Scientist: Our binder covers a run of strands, with neighbouring loops and helices, on a CarD-like/TRCF RNAP-interacting domain-containing protein from Actinomycetes.

The target sequence is: MQFTTGKLVIHPHHGPATVQETITRTVGGVEREYVSLLVHRSDLTVSVPADTAEEVGIRAPLSVEQLQEIVEILQAPSLPFEKQWSRRMKDQQERLLLGDLKVTAGVVRDLQRRELDGGLSPAEKDLFKKACGPLLGEFVEALGMTDESAEELLVTAVSGQDVTLPPDLARAS

The starting minibinder, of 65 residues, is: NREDREFAIEAIEKGMAHGRDIFRVLARHAKSTEEVAIAGLEVADMMIEHLESIRRKLPKRAAAR

Structure prediction before any mutation:
């Protein structure tokens, strides 16, 4: 993909970011172009090699159709509950490290339902916050939703109720 | 406080993971041990700038320590 200033992209772990500029770095006689990205939720700037940015995991925002698949995951039955606390935490942490929004949605779904059923431990609440940021951020940025609307969508979808996504604002539909 | 320290740890850990991911990709395309070493140096150089920018943006309740 082309990285023009102002373009919205998604970082696999940081979430939505805006392309700022291209910077050339020279180290050990090697010259390489880097793209600077402003991460929306943290106001931090991260740089990625322009030639391999997609291989690092930089991507375009999901389409409405792809976000509908995410909603279906949120609505789906929870994965089997692992009773062993340490195994459960490790598994959820490993899933989040994948940087895959479909996998992240499953973790958010299961943690949200457990919160409703009996509450989350402090460690689980921290994990839930980490998982929610990228997920909600993509709905907010890709569809022009408010944070409040994206949170409401999450709660509604996890309860198994039907949801209707707004049209993709970037496509002027 | 504990919340500020946890935020700082997470931000630094994400920054370090970012550098590791870049190195892994650059090293995969390297065609010699010299290119692998240069990729390591390139990532280290970028990482110093990146972590410094994180340090400057962390909460300033008691100044960065």
């Amino acid at each position: 993909m082309q990285f023009t200033t102002g373009k919205l992209v998604i970082h696999p772990h940081h979430g939505p970011a805006t392309v700022q500029e291209t910077i050339t770095r020279t180290v050990g006689g090697v010259e390489r172009e880097y793209v600077s990205l402003l991460v929306h939720r943290s106001d931090l700037t991260v740089s990625v090699p322009a030639d391999t940015a997609e291989e690092v995991g930089i991507r375009a925002p999901l389409s409405v159709e792809q976000l509908q698949e995410i909603v279906e995951i949120l609505q789906a039955p929870s994965l089997p509950f692992e009773k062993q606390w340490s195994r459960r935490m490790k598994d959820q942490q490993e899933r989040l490290l994948l940087g895959d929004l479909k996998v992240t949605a499953g973790v958010v779904r299961d943690l949200q339902r457990r919160e409703l059923d009996g509450g989350l431990s402090p460690a689980e609440k921290d994990l839930f916050k980490k998982a929610c940021g990228p997920l909600l951020g993509e709905f907010v940025e890709a569809l022009g939703m408010t944070d409040e609307s994206a949170e409401e969508l999450l709660v509604t979808a996890v309860s198994g109720q039907d949801v209707t996504l707004p049209p993709d604002l970037a496509r002027a539909s | 406080n504990r919340e500020d320290r946890e935020f700082a740890i997470e931000a630094i850990e994400k920054g370090m993971a970012h550098g590791r991911d870049i190195f892994r990709v650059l090293a995969r395309h390297a065609k010699s041990t010299e290119e692998v070493a240069i990729a390591g140096l390139e990532v280290a150089d970028m990482m110093i700038e990146h972590l410094e920018s994180i340090r400057r943006k962390l909460p300033k309740r008691a100044a960065a320590r």

How do they fit together?

Colleague: The binder's first helix reaches the target's H11 and H14, crosses V46 and P49, and meets E55. Its second helix follows the target's strands, from V30, R32 and R25 to D43 and L44. Every structure and binding effect we discuss is computed, not measured.

Scientist: With that design as the parent, what do D21->L and S53->T do?

Colleague: They are predicted to weaken binding greatly. In the parent, D21 on the first helix grazes target H13, and S53 on the second grazes target L44 and T45. The variant has no reliable pose, so I can't say whether the lost charge or the added branching is responsible.

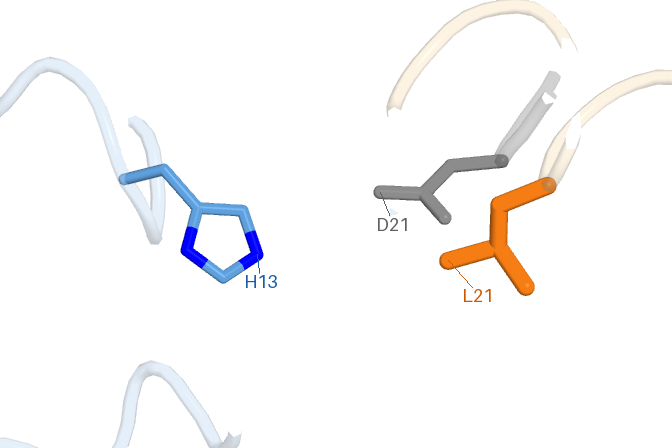
D21->L near target H13, with the variant laid onto the parent's pose, the old side chain in gray, the new in orange and target residues in blue. Only one of the repeated predictions is pictured each time, with dashes for its possible hydrogen bonds; some don't hold up in repeat predictions, and the text doesn't count them.

Scientist: How about I38->N with S53->R, both on the second helix?

Colleague: The modelled interface deteriorates sharply, leaving no dependable placement. Binder I38 rests against target V30, a nonpolar contact that asparagine probably suits poorly. Arginine, meanwhile, puts a long charged chain where a small serine sits beside the target's strand. Either could contribute.

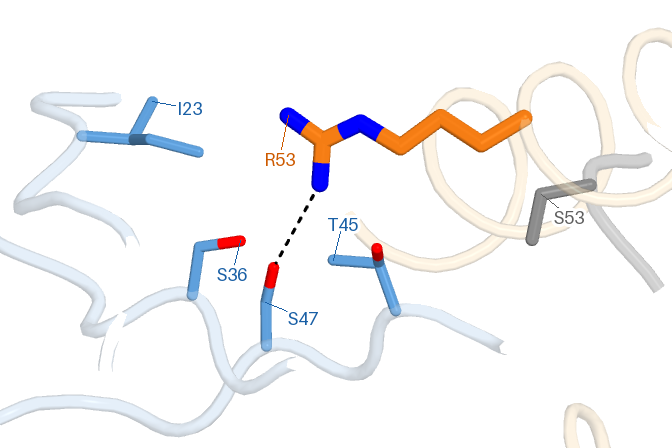
S53->R with target I23, S36, T45 and S47.

Scientist: What happens with L26->N and K57->Q?

Colleague: Predicted binding is improved, and this becomes the parent. On the first helix, N26 hydrogen-bonds to target R32, which leucine only leans against. On the second, Q57 keeps lysine's hydrogen bond to the target's D43 backbone and its contact with L44, so neither needs a positive charge. Elsewhere, binder F7 gains contact with target S42 and L44, while binder H50 lets go of target T45 and V46. Neither substitution can be credited alone.

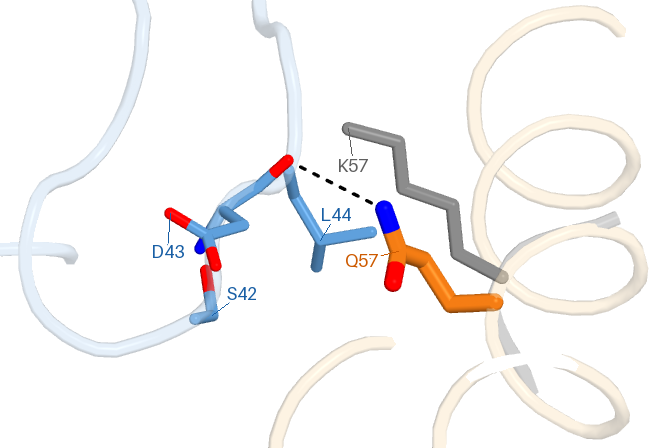
K57->Q beside target S42, D43 and L44.

Scientist: And R28->K together with Q57->F?

Colleague: That pair is predicted to be severely damaging. The parent's R28, on the first helix, forms a salt bridge with target E55. Lysine keeps the charge but changes its reach and geometry, and phenylalanine's side chain cannot reproduce glutamine's hydrogen bond to target D43. Both explanations are inferences, since the variant's pose is uncertain.

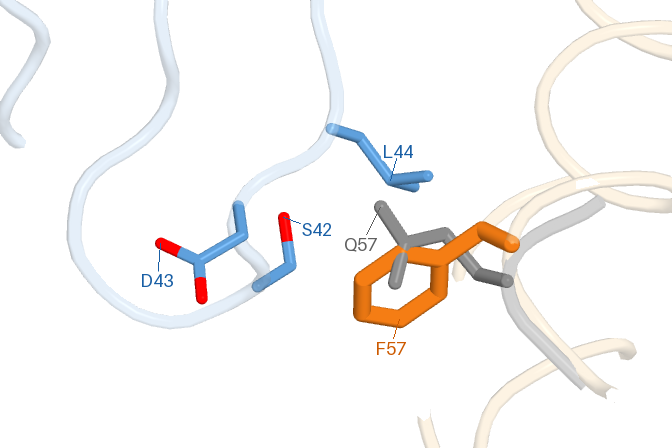
Q57->F beside target S42, D43 and L44.

Scientist: What about F7->L and V25->A on the first helix?

Colleague: Predicted binding is greatly reduced, and no trustworthy pose emerges. Binder F7 lies against target S42 and L44, while V25 nestles among target T52, E55 and V56. Both replacements are smaller, which may loosen the packing at two distant points along the helix.

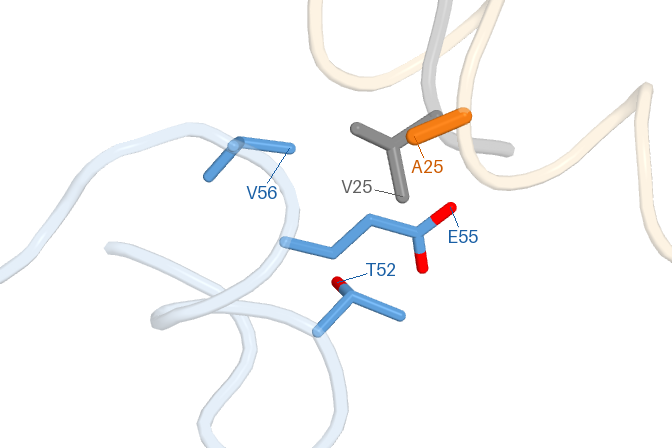
V25->A with target T52, E55 and V56.

Scientist: Suppose the second helix takes L41->V and D45->P?

Colleague: The modelled interface deteriorates. Position 41 loses its faint contact with target V27. Proline touches target V27 and G28 but gives up aspartate's salt bridge to R25, and it may distort the helix. The pose shifts, and despite some new packing, binder H18, N26 and H29 lose hydrogen bonds to the target.

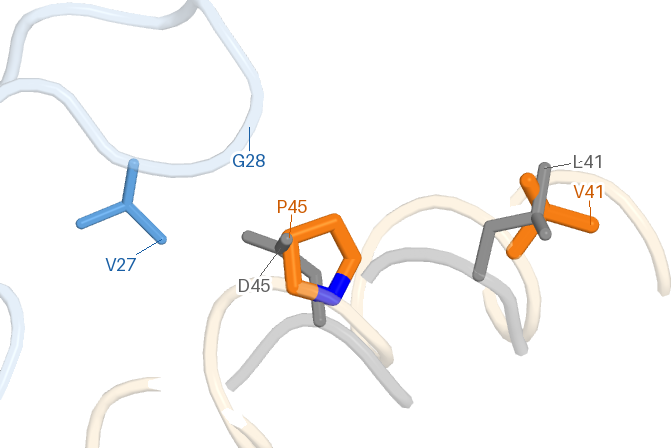
D45->P and L41->V near target V27 and G28, with the parent laid onto the new pose.

Scientist: How does the variant with R20->F and S53->F fare?

Colleague: It is predicted to weaken binding. On the first helix, R20 hydrogen-bonds to the backbone of target L97, whereas F20 finds no steady partner. F53 does settle against target T45, but binder Q57 loses its bond to target D43. The new packing apparently fails to repay those polar losses.

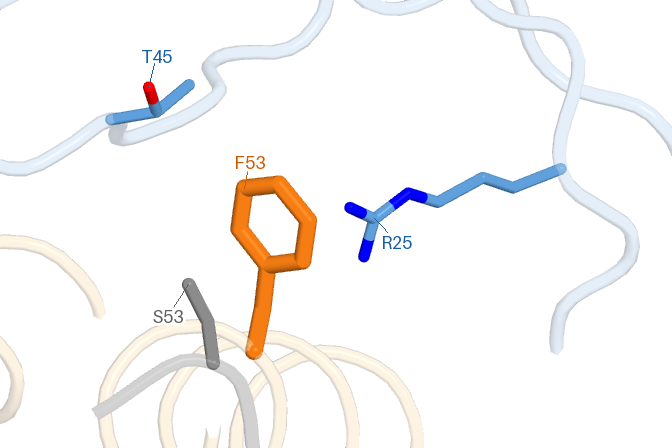
S53->F near target R25 and T45, with the parent laid onto the new pose.

Scientist: What follows from A11->Y and H29->V, both on the first helix?

Colleague: The modelled interface deteriorates badly, with no clear docking arrangement. The parent's A11 just reaches target L44, and a tyrosine there may be too bulky. Binder H29 touches and hydrogen-bonds to target E55, a bond that valine's side chain cannot make.

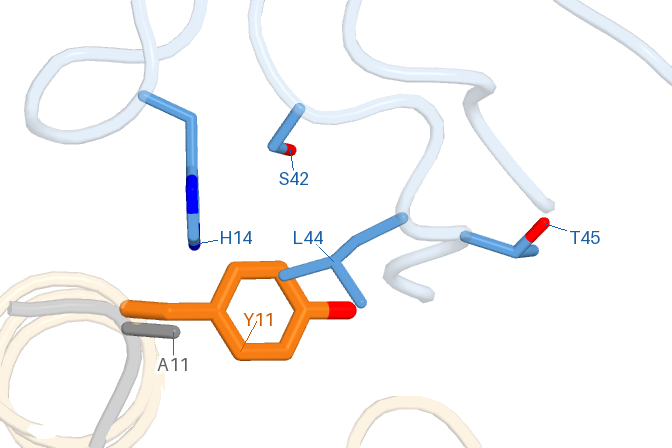
A11->Y among target H14, S42, L44 and T45, with the variant laid onto the parent's pose.

Scientist: And K14->N on the first helix with M46->S on the second?

Colleague: Predicted binding is reduced. Lysine's long chain spans target H13 and H14, while the shorter asparagine reaches only H14. Position 46 merely brushes target R25 and Y34 before and after, and loses a light touch on S47. Binder Q57 also loses its bond to target D43, so the cause may be shared.

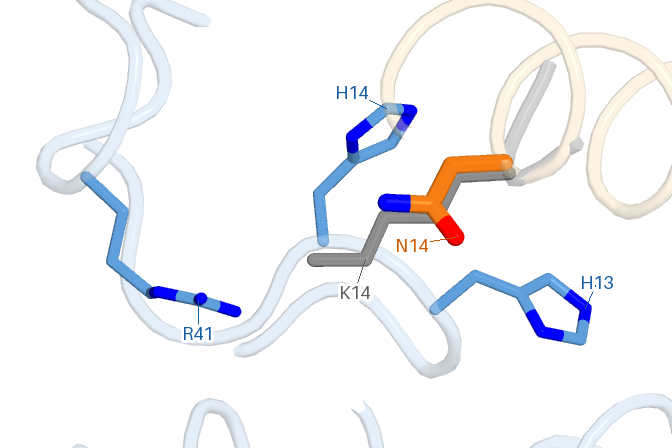
K14->N with target H13, H14 and R41.

Scientist: What do the neighbouring substitutions D21->E and I22->Q give?

Colleague: They are predicted to be highly damaging. In this parent, D21 hydrogen-bonds to target H13, and I22 sits against target P49 and V56. Glutamate might overshoot the histidine, and glutamine brings a flexible amide to a nonpolar patch, though there is no reliable pose to confirm either idea.

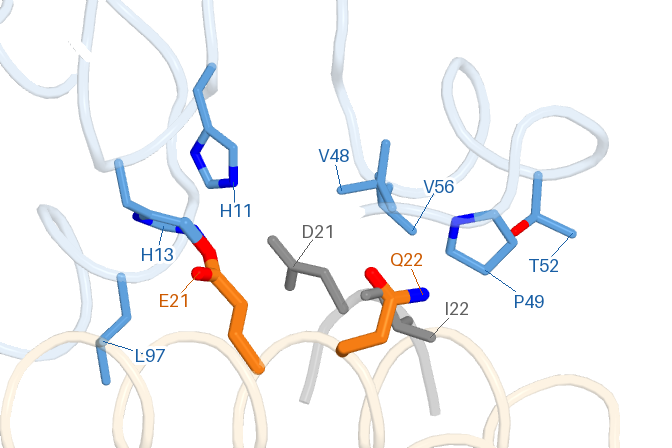
I22->Q and D21->E with target H11, H13, V48, P49, T52, V56 and L97.

Scientist: How about F7->Q with K14->S?

Colleague: Predicted binding is sharply reduced, and the binder's placement becomes uncertain. The pair removes the aromatic ring lying on target S42 and L44, along with the long chain covering target H13 and H14. Lost packing surface is a plausible reason, consistent with the earlier variants at these positions.

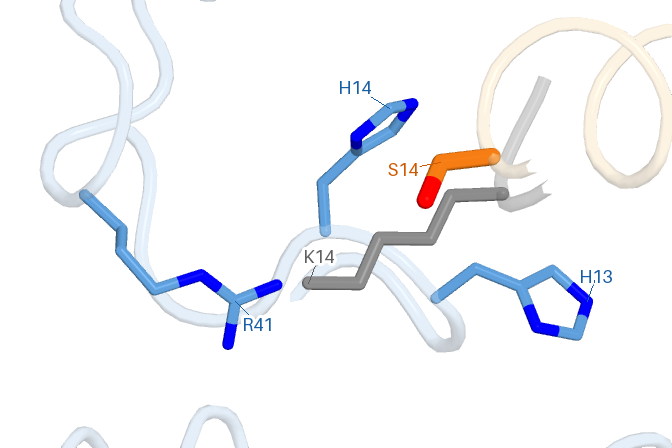
K14->S with target H13, H14 and R41.

Scientist: What is the effect of A17->Q and I38->V?

Colleague: The pair is predicted to weaken binding. On the first helix, glutamine contacts target H13 just as alanine does. On the second, valine rests on target V30, which isoleucine only skims in this parent. The contacts don't explain the decline.

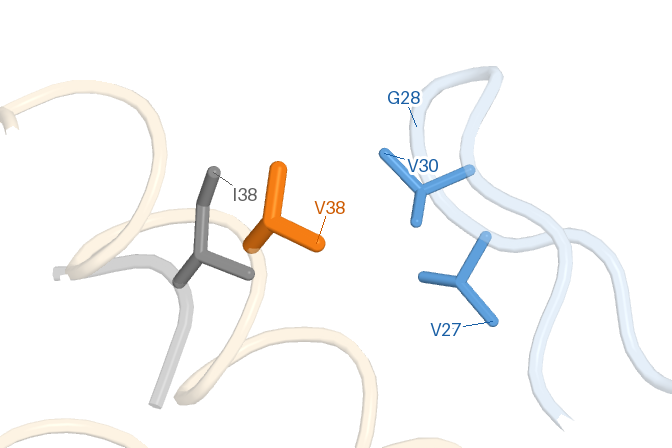
I38->V near target V27, G28 and V30.

Scientist: And N26->W by itself?

Colleague: The modelled interface improves, making this variant the parent. Tryptophan trades asparagine's hydrogen bond to target R32 for packing against R32 and P49, plus a hydrogen bond to target T52. Its broad ring and NH group seem to suit this partly polar patch. Nearby contacts rearrange, with target V56 now meeting binder D21 instead of I22 and V25.

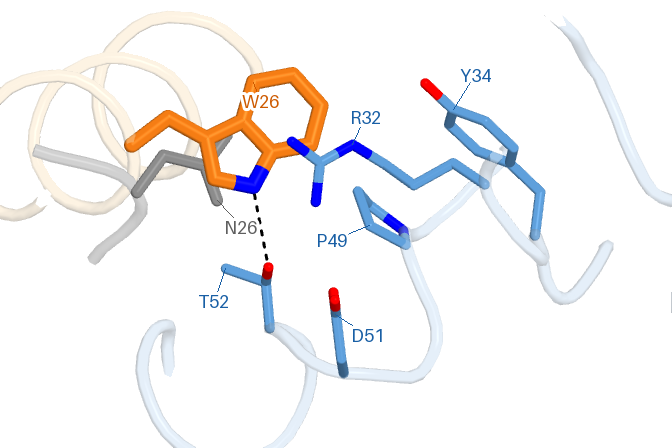
N26->W among target R32, Y34, P49, D51 and T52.

Scientist: What about I22->T with W26->L?

Colleague: That combination is predicted to strengthen binding, and it is carried forward. Threonine, branched like isoleucine, stays against target P49. Leucine keeps the packing with target R32 and P49 but lacks the bond to T52. Binder V25 regains target V56, H29 settles against target E55 and E42 against target R32, while the contacts gained elsewhere with tryptophan disappear. Smaller side chains may let the helices seat better, but the two effects can't be separated.

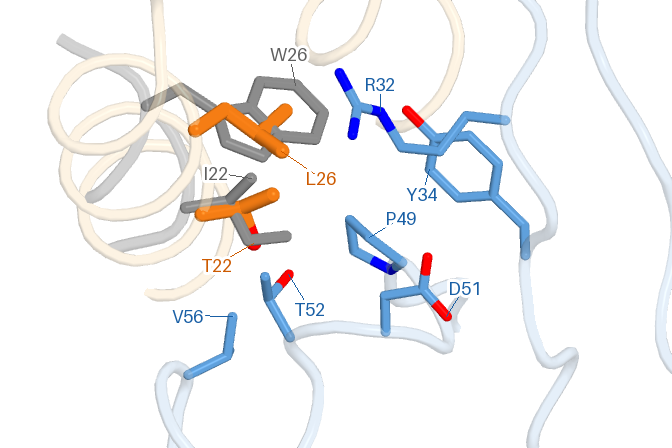
W26->L and I22->T with target R32, Y34, P49, D51, T52 and V56.

Scientist: How does E42->M on the second helix compare?

Colleague: Predicted binding is essentially unchanged, so the parent stays. Glutamate makes a salt bridge with target R32 and a hydrogen bond to Y34. Methionine loses both but lies against target V27, V30 and R32, suggesting that nonpolar packing can compensate here.

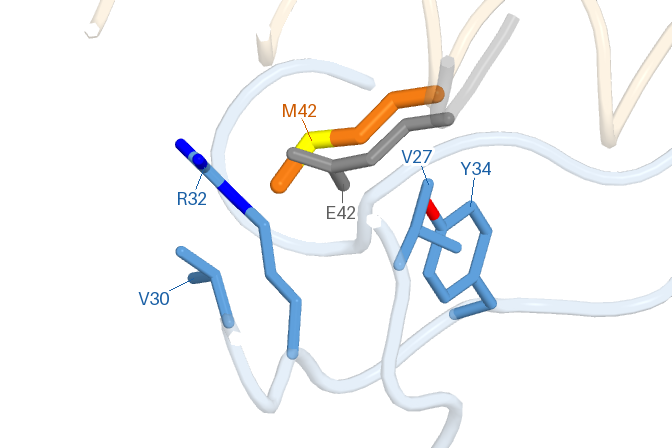
E42->M with target V27, V30, R32 and Y34.

Scientist: And E13->P with L26->R?

Colleague: The modelled interface deteriorates drastically, and no pose is dependable. Proline removes the salt bridge from binder E13 to target K130 and may disrupt the first helix. Arginine replaces the leucine lying on target R32 and P49, and its positive charge could repel R32.

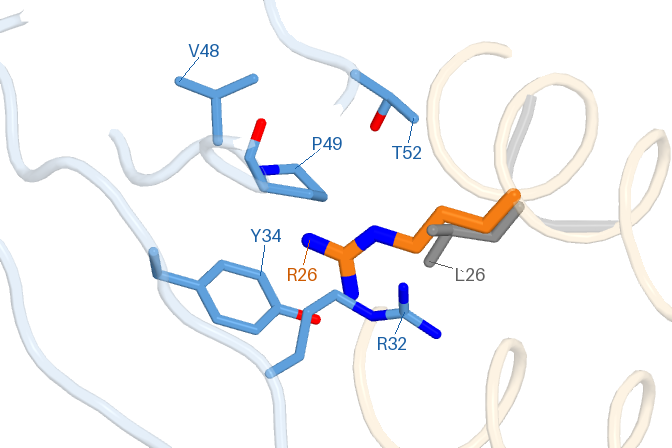
L26->R near target R32, Y34, V48, P49 and T52, with the variant laid onto the parent's pose.

Scientist: Which design ranks highest overall?

Colleague: The variant from I22->T and W26->L, whose sequence is: NREDREFAIEAIEKGMAHGRDTFRVLARHAKSTEEVAIAGLEVADMMIEHLESIRRQLPKRAAAR

With leucine back at position 26, it differs from the start only by I22->T and K57->Q. Its predicted binding is greatly improved over the start, and its interface is modelled with confidence.

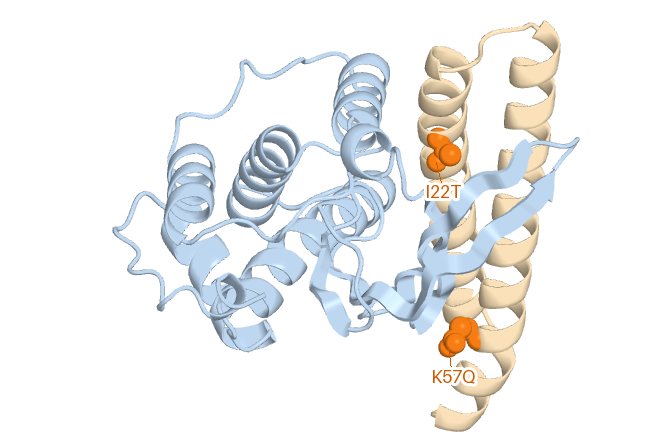
The whole final complex, with the target pale blue, the binder pale orange and the side chains from I22->T and K57->Q as orange spheres.

Scientist: So what does this target want from a binder?

Colleague: On the first helix, the predictions favor an aromatic F7 against target L44, a long K14 across target H13 and H14, a compact T22 on target P49, and V25 against target V56. Position 26 does well with an uncharged side chain beside target R32. Polar links surround that packing: binder E13 to target K130, D21 to target H13, and R28 and H29 to target E55. Binder H18 bonds to target H11 and S47, though no variant tests it.

On the second helix, they favor hydrogen bonds to the target's backbone, from H50 and a small S53 to target T45 and from Q57 to target D43. An acidic E49 faces target R25, and position 42 accepts glutamate or methionine. The predictions argue against prolines within the helices, bulk at binder positions 11 and 53, positive charge at 26, and shorter side chains at 7, 14 and 25. Those cautions come from paired substitutions, so each is tentative on its own.